Shaping a minibinder against a bacterial UPF0175 family protein

The target was a bacterial UPF0175 family protein, or possibly one domain of it: MSLLLDIPDTVLEAMRIPPQERAQRLKTELAVLLYAQGILPFSKACELAGMSRLEFSLLLGKRGIPRQYTEQDLQDDLNYAMRE

The starting design was a minibinder of 94 residues: MSIMERIEKVVDELAELAKNPKAQKALKQLLTIFETVFYSTKLSLKTLKRYSKLIQEAMGKVMSKVIKSEKAKELLKELAELMDEYIDEKAAEQ

Here is the predicted structure of the unmutated complex.
């Protein structure tokens, strides 16, 4: 079961985001915020944003949000990068 | 030119030499992994050097599967030296 959010039309009309980009942008910003506040773990934040681990890591870096990066994380990323 | 910009240039040269789309994609993703290693807080210099060496080895493996040339060996050596310099630069900033 998914959660649906009702955003009032007057708020949508005030957004300086092209309409076709609004849903994705909102998911991305929520994922970053909820991760930064410790509400979502890293993997679930990636899932919400619809981003790979590498894409989301870069986004966090650009936003100045620290992330623990273990040797297992490195091995997982290396395996992904080298997949056929 | 910054050390990272020099690294990016050498990776581009390796990608051109590879002439293999999967290898080119893999090299760019490995560079991205190298960059993300420094977004972590609390990684020791020893850990950064260990992670960098693992990434360098992965890049070497990608290249060895698609080309065997002295130019590729030279570029991989230059890349390793630049990545080590980058780590030393970032360690000095901490």
């Amino acid at each position: 079961m998914s959660l649906l959010l009702d955003i009032p039309d007057t708020v949508l009309e005030a957004m300086r985001i092209p309409p076709q980009e609004r849903a994705q942008r909102l998911k991305t910003e929520l994922a970053v915020l909820l991760y930064a506040q410790g509400i979502l773990p890293f993997s679930k934040a990636c899932e919400l944003a619809g981003m790979s681990r590498l894409e989301f890591s870069l986004l966090l870096g650009k936003r100045g949000i620290p992330r623990q990066y273990t040797e297992q994380d490195l091995q997982d990323d290396l395996n992904y990068a080298m997949r056929e | 030119m910054s050390i990272m910009e020099r690294i990016e240039k050498v990776v581009d040269e390796l990608a051109e030499l590879a002439k293999n789309p999967k290898a080119q994609k893999a090299l760019k993703q490995l560079l991205t992994i190298f960059e993300t290693v420094f977004y972590s807080t609390k990684l020791s210099l020893k850990t950064l050097k260990r992670y960098s060496k693992l990434i360098q080895e992965a890049m070497g493996k990608v290249m060895s599967k698609v080309i065997k040339s002295e130019k590729a060996k030279e570029l991989l050596k230059e890349l390793a030296e630049l990545m080590d310099e980058y780590i030393d630069e970032k360690a000095a900033e901490q």

The site on the target ran from a helix carrying Leu54, Ser57, Leu58 and Gly61, through a loop containing Pro66, Arg67 and Tyr69, to a helix carrying Glu71, Leu74, Asp77, Leu78, Ala81 and Met82. The binder met this surface with its second and third helices and the loop between them. All structures and outcomes here were computed, so each verdict came from a prediction and not from an experiment. Every step was made on, and compared with, the best design so far, called the current lead.

The first step combined K25L, A26G and Y39W in the binder's second helix. Lys25 had sat near the like charge of target Arg83, Ala26 had grazed target Ala81, and Tyr39 had rested against target Leu58 and Gly61. Predicted affinity was about the same, and the starting design stayed. Gly26 still grazed Ala81, neither Leu25 nor Trp39 held a lasting contact, and binder Val62 left target Met82. Relief of charge repulsion may have offset the lost packing, but the effects could not be separated.

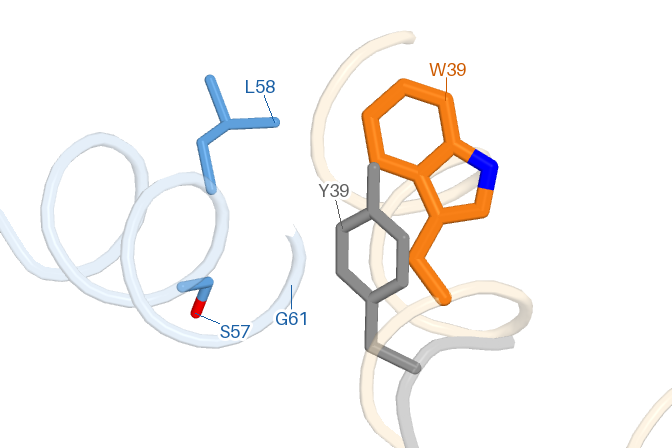
Y39W is shown with the old side chain in gray, the new one in orange, and target Ser57, Leu58 and Gly61 in blue. Only one of the repeated predictions is pictured each time, with dashes for its possible hydrogen bonds; the text follows the consensus of the predictions, so the two can differ.

A58R put a long, positive side chain on the binder's third helix, where alanine had touched target Met82. The design ranked level with the current lead and was not kept. Arginine reached target Leu78 as well as Met82, and binder Thr41 gained hydrogen bonding to the backbone of target Arg67, with no evident benefit from these additions.

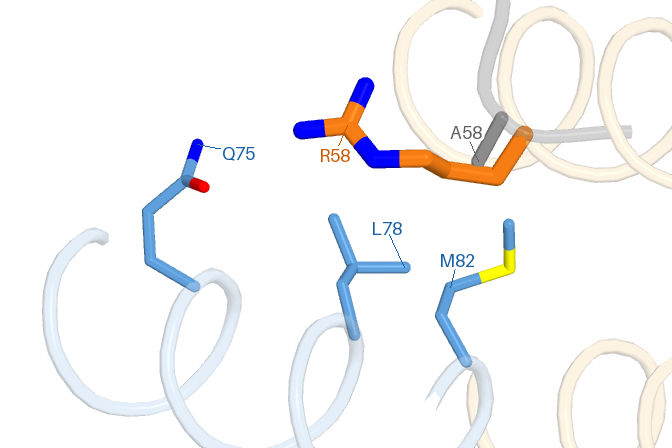
A58R is shown with target Gln75, Leu78 and Met82.

A58V replaced the same alanine beside target Met82 with a branched hydrophobic residue. Again the ranking hardly moved, and alanine stayed. Valine lay against target Leu78 and Met82, while binder Lys61 lost Met82, so one contact may simply have been traded for another.

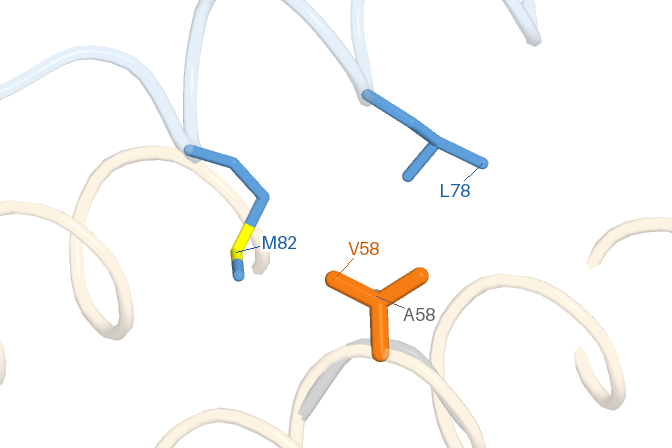
A58V is shown with target Leu78 and Met82.

Nearby on the third helix, I55F substituted an aromatic ring for an isoleucine that leaned on target Leu74. Predicted affinity fell. The model could not place this binder with confidence, leaving no new contacts to interpret. The rigid ring may have been too bulky for a space that suited isoleucine.

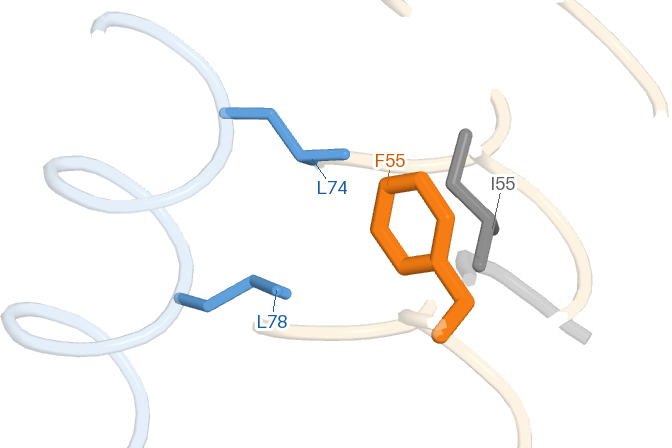
I55F is shown with target Leu74 and Leu78.

T36V exchanged a hydroxyl for a methyl group on the second helix, where threonine had touched target Ser57. This design outperformed the start in silico and became the current lead. Valine contacted target Ser57, Leu58 and Tyr69, and binder Lys65 gained a salt bridge to target Glu84. Threonine and valine have nearly the same shape, so the gain probably came from offering a fully nonpolar side chain to the leucine and the aromatic ring.

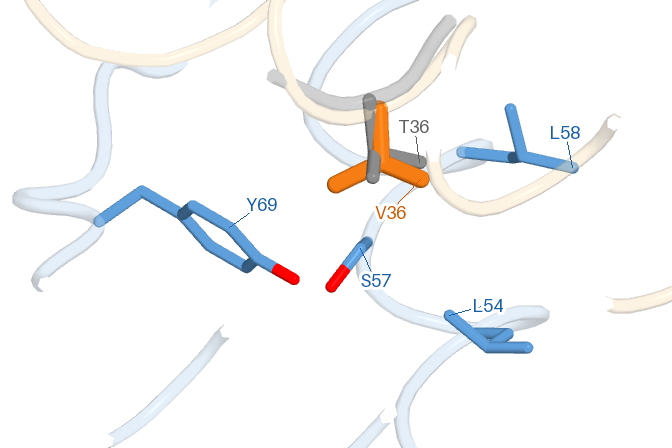
T36V is shown with target Leu54, Ser57, Leu58 and Tyr69.

I33Q introduced an amide one turn away, where isoleucine had nestled among target Leu54, Asp77 and Leu78. By the model, the result was far less likely to bind. No reliable arrangement of the complex emerged. Binder Ile33 had bridged both target helices, and burying a polar group between their leucines would plausibly be costly.

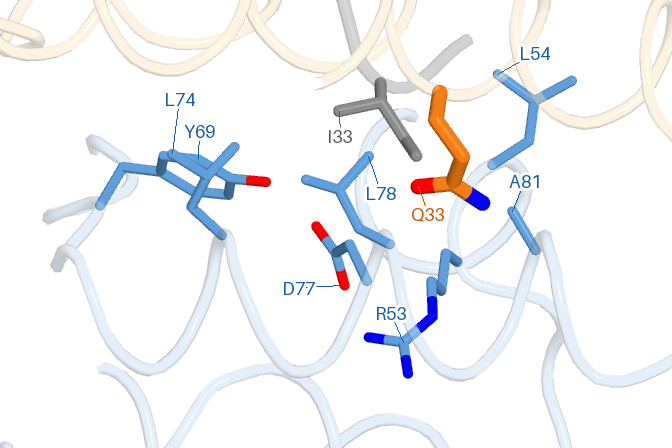
I33Q is shown with target residues including Leu54, Asp77 and Leu78.

A26L enlarged a second-helix residue that had only brushed target Ala81. The variant ranked lower. Leucine did settle against target Ala81 and Met82, but binder Leu30 lost Ala81, binder Ala58 lost Met82, and binder Lys25 moved away from target Arg83. The larger side chain seemed to win its contacts by displacing its neighbors.

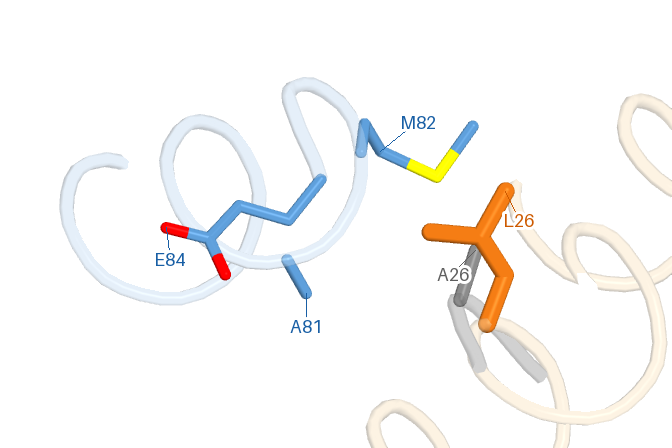
A26L is shown with target Ala81, Met82 and Glu84.

The next step joined T32L and E35F on the second helix with I55Y on the third. Thr32 had lain against target Leu54 and Leu58, Glu35 had skimmed target Leu58, and Ile55 had met target Leu74. The combination underperformed in silico. Leu32 and Phe35 made only glancing contact with the old partners, and Tyr55 gave up Leu74 for a faint touch on target Leu78. Despite new contacts elsewhere, the added bulk apparently fitted poorly, though no single change could be blamed.

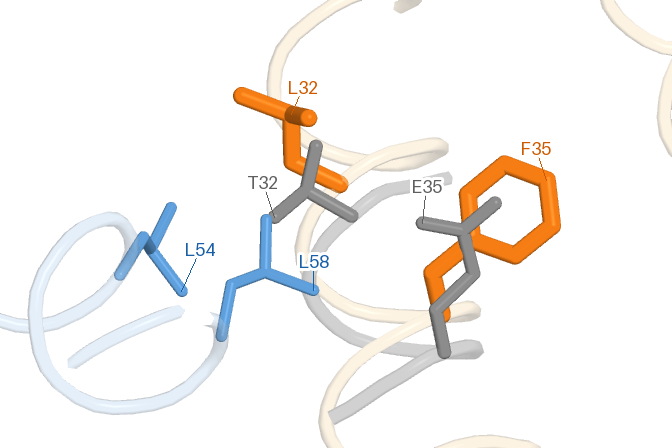
T32L and E35F are shown with target Leu54 and Leu58.

I33Y, S40F and I55Y placed aromatic rings across the binder's face. Ile33 had contacted target Leu54, Asp77 and Leu78, the loop residue Ser40 target Tyr69, and Ile55 target Leu74. Predicted affinity fell sharply. The model found no convincing placement for the binder. Crowding was a reasonable guess, since positions 33 and 55 had each already responded badly to a single change.

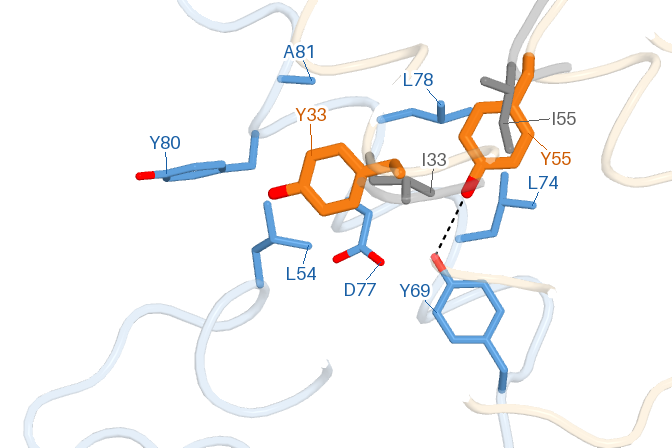
I33Y and I55Y are shown with target residues including Leu54, Leu74, Asp77 and Leu78.

V36A trimmed the binder valine that touched target Ser57, Leu58 and Tyr69. Predicted affinity was lower, so valine stayed. Alanine scarcely reached Ser57, and the salt bridge from binder Lys65 to target Glu84 disappeared. Read alongside threonine, this suggested that position 36 needed enough volume as well as nonpolar character.

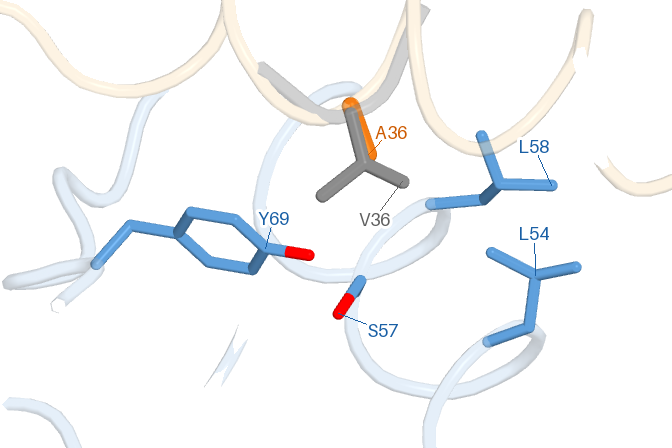
V36A is shown with target Leu54, Ser57, Leu58 and Tyr69.

R50Q removed the charge from a third-helix residue that formed a salt bridge with target Glu71. The design was about as likely to bind, by the model, and arginine was retained. Glutamine made only slight contact with Glu71, which implied that the bridge contributed little, as often happens when water competes for both charges.

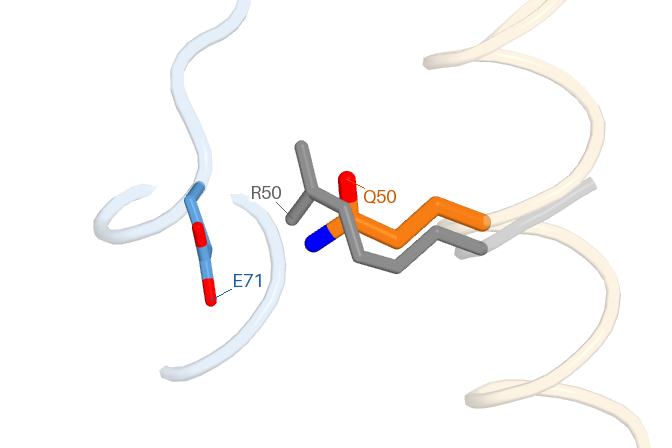
R50Q is shown with target Glu71.

A58E brought a negative charge to the binder position beside target Met82. Predicted affinity held steady, and the change was set aside. Glutamate lay against target Leu78, while binder Thr32, Lys61 and Lys65 lost their respective contacts with target Leu58, Met82 and Glu84. Position 58 had now accepted positive, negative and hydrophobic side chains, as might be expected at the rim of an interface.

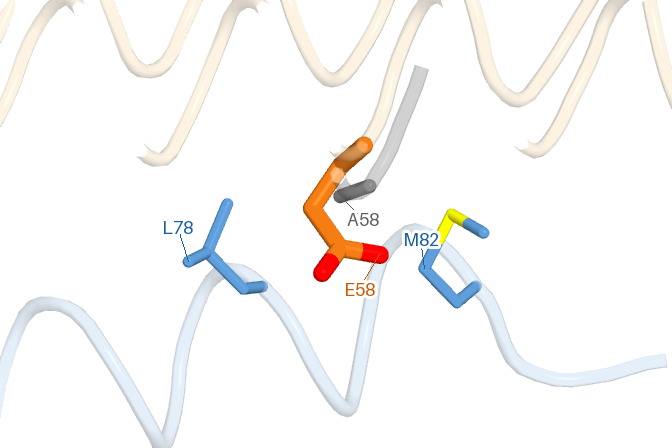
A58E is shown with target Leu78 and Met82.

S40N lengthened a polar residue in the binder's loop. Serine had hydrogen-bonded to the backbone of target Arg67 in the starting design, but rested against target Tyr69 in the current lead. Predicted affinity rose greatly, and Asn40 was carried forward with Val36. Asparagine bonded to the Arg67 backbone, and binder Tyr51 gained a hydrogen bond to the backbone of target Tyr69. Binder Glu35 and Tyr39 picked up target Leu58 and Lys62 respectively, although binder Val36 lost Tyr69 and binder Lys65 lost its salt bridge. The longer amide probably reached the target's backbone more comfortably, helping to seat the two loops together.

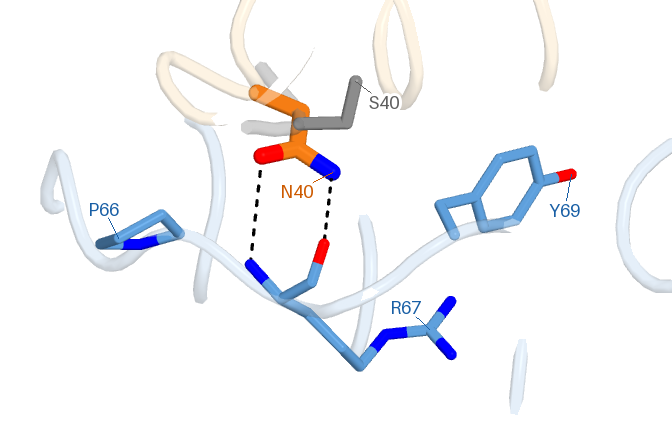
S40N is shown with target Pro66, Arg67 and Tyr69.

Y39W was then made alone, at a binder tyrosine that now contacted target Leu58, Gly61 and Lys62. The design ranked far lower. Tryptophan kept only Gly61, and binder Thr32 lost target Leu54. A glycine leaves a shallow patch on a helix, which tyrosine may have covered better than the wider ring. The same change had been part of a neutral combination in the first step, so its cost apparently depended on the surrounding sequence.

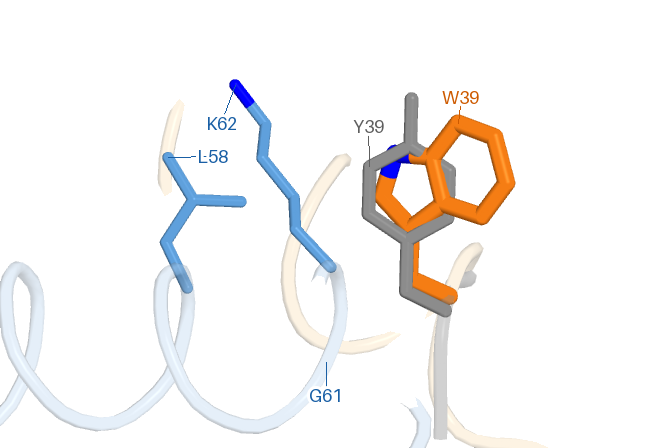
Y39W is shown with target Leu58, Gly61 and Lys62.

Q29T, T41P and A58S altered the second helix, loop and third helix together. Gln29 had touched target Leu54 and Ala81, Thr41 had just reached target Pro66, and Ala58 had met target Met82. The design ranked higher and became the current lead with all three changes. Thr29 sat against target Tyr80 and Ala81, Pro41 fitted along target Gly64, Ile65 and Pro66, and Ser58 brushed target Leu78 and Met82. Binder Thr32 and Glu35 lost their packing against the target's leucines. Proline may have stiffened the loop while adding contact surface, but its share of the gain was not isolated.

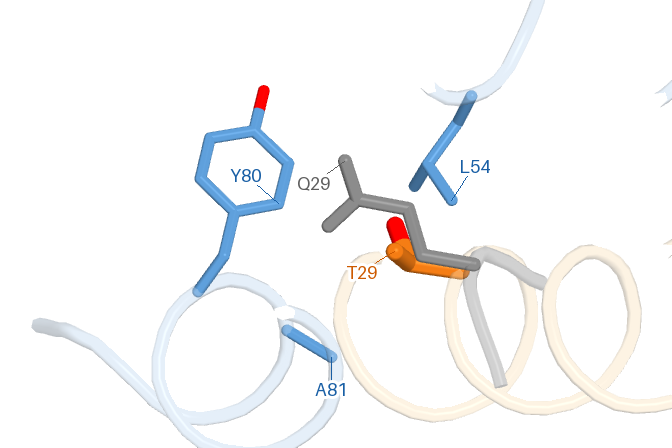
Q29T is shown with target Leu54, Tyr80 and Ala81.

Another step combined I33F, Y39V and Y51F. Binder Ile33 had sat among target Leu54, Asp77 and Leu78, and Tyr39 over target Gly61. Tyr51, on the third helix, had contacted target Tyr69, Glu71 and Leu74 and hydrogen-bonded to the backbone of the first two. The variant underperformed badly in silico. Its placement was too uncertain to read contacts from. Crowding at 33, a lost ring at 39 and a missing hydroxyl at 51 were all possible causes.

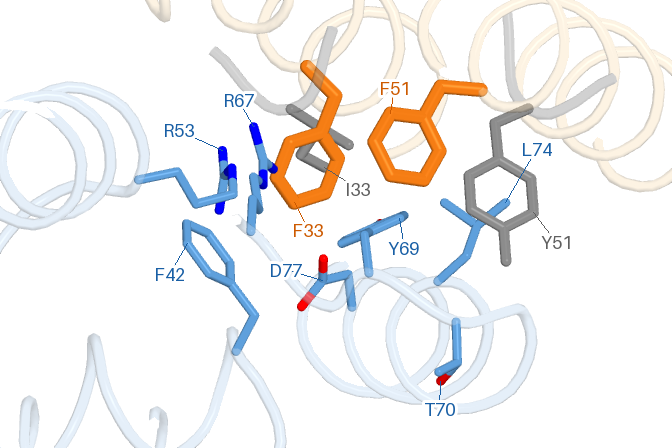
I33F and Y51F are shown with target residues including Tyr69, Thr70, Leu74 and Asp77.

Y51L changed only the binder tyrosine that bonded to the backbone of target Tyr69 and Glu71 and leaned on target Leu74. Predicted affinity was much lower. Leucine retained just the Leu74 contact. In the loop, binder Pro41 lost target Gly64 and Ile65, and binder Lys42 lost target Arg67, although the second helix regained some packing. Tyrosine's ring and hydroxyl together seemed to anchor the binder at the target's loop in a way that a plain hydrophobic side chain could not.

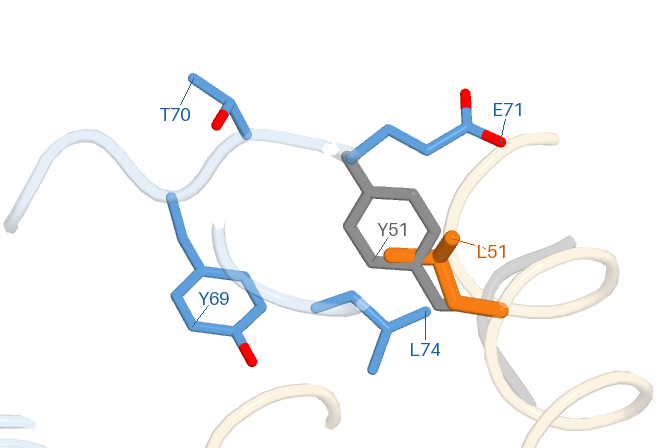
Y51L is shown with target Tyr69, Thr70, Glu71 and Leu74.

T29A came next, together with L54F and K65D on the third helix. Binder Thr29 had touched target Tyr80 and Ala81, the binder's own Leu54 had met target Leu74, and binder Lys65 had no stable partner. By the model, this design was much less likely to bind. Ala29 kept only Ala81, Phe54 contacted target Glu71 and Leu74, and Asp65 remained unpaired. Binder Pro41 and Lys42 lost part of their hold on the target's loop. The phenylalanine may have wedged the chains apart, but the smaller residue at 29 or the reversed charge at 65 could also have mattered.

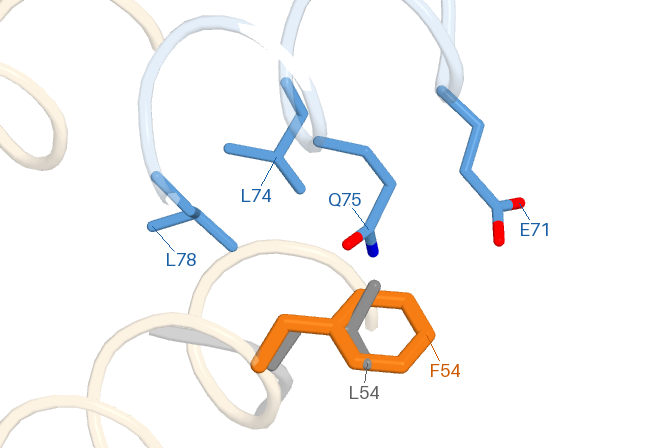
L54F is shown with target Glu71, Leu74, Gln75 and Leu78.

R50H put histidine in place of the binder arginine paired with target Glu71. The ranking was essentially unchanged, and the current lead stood. Histidine formed a hydrogen bond to Glu71, which binder Leu54 now also touched. As with glutamine, the salt bridge appeared dispensable.

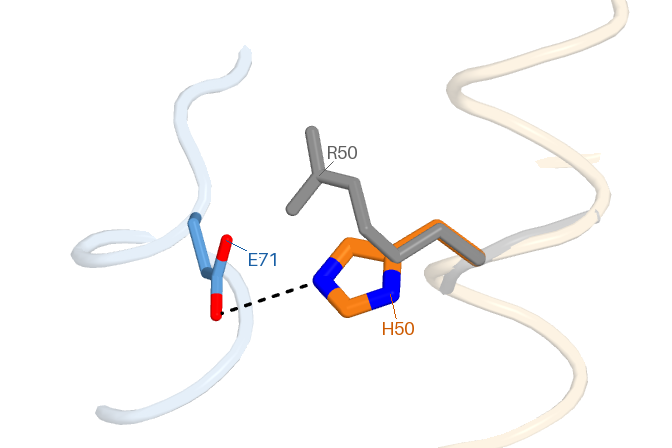
R50H is shown with target Glu71.

The best design overall carried Q29T, T36V, S40N, T41P and A58S. Its interface was modelled with confidence, and its predicted affinity was far higher than that of the start. Its sequence was: MSIMERIEKVVDELAELAKNPKAQKALKTLLTIFEVVFYNPKLSLKTLKRYSKLIQESMGKVMSKVIKSEKAKELLKELAELMDEYIDEKAAEQ

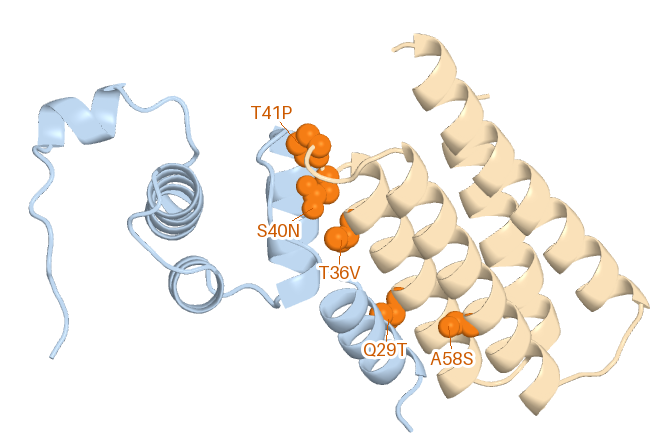
The final complex is shown with the target in pale blue, the binder in pale orange, and the side chains that differ from the start as orange spheres.

Against this target, the predictions favored a binder that set moderately sized aliphatic side chains against the helices and offered hydrogen bonds to the backbone of the loop between them. For packing, that meant binder Ile33 between target Leu54 and Leu78, Val36 against target Ser57 and Leu58, and Ile55 on target Leu74, with the ring of Tyr39 over target Gly61. For hydrogen bonding, it meant binder Asn40 at target Arg67 and binder Tyr51 at target Tyr69 and Glu71. Binder Thr29, Pro41 and Ser58 were favored as a group, while positions 50 and 58 tolerated varied chemistry. In the binder, the predictions argued against a polar residue at 33, a smaller or more polar one at 36, tryptophan at 39 in the improved design, loss of the tyrosine at 51, and extra bulk at 26 or 55.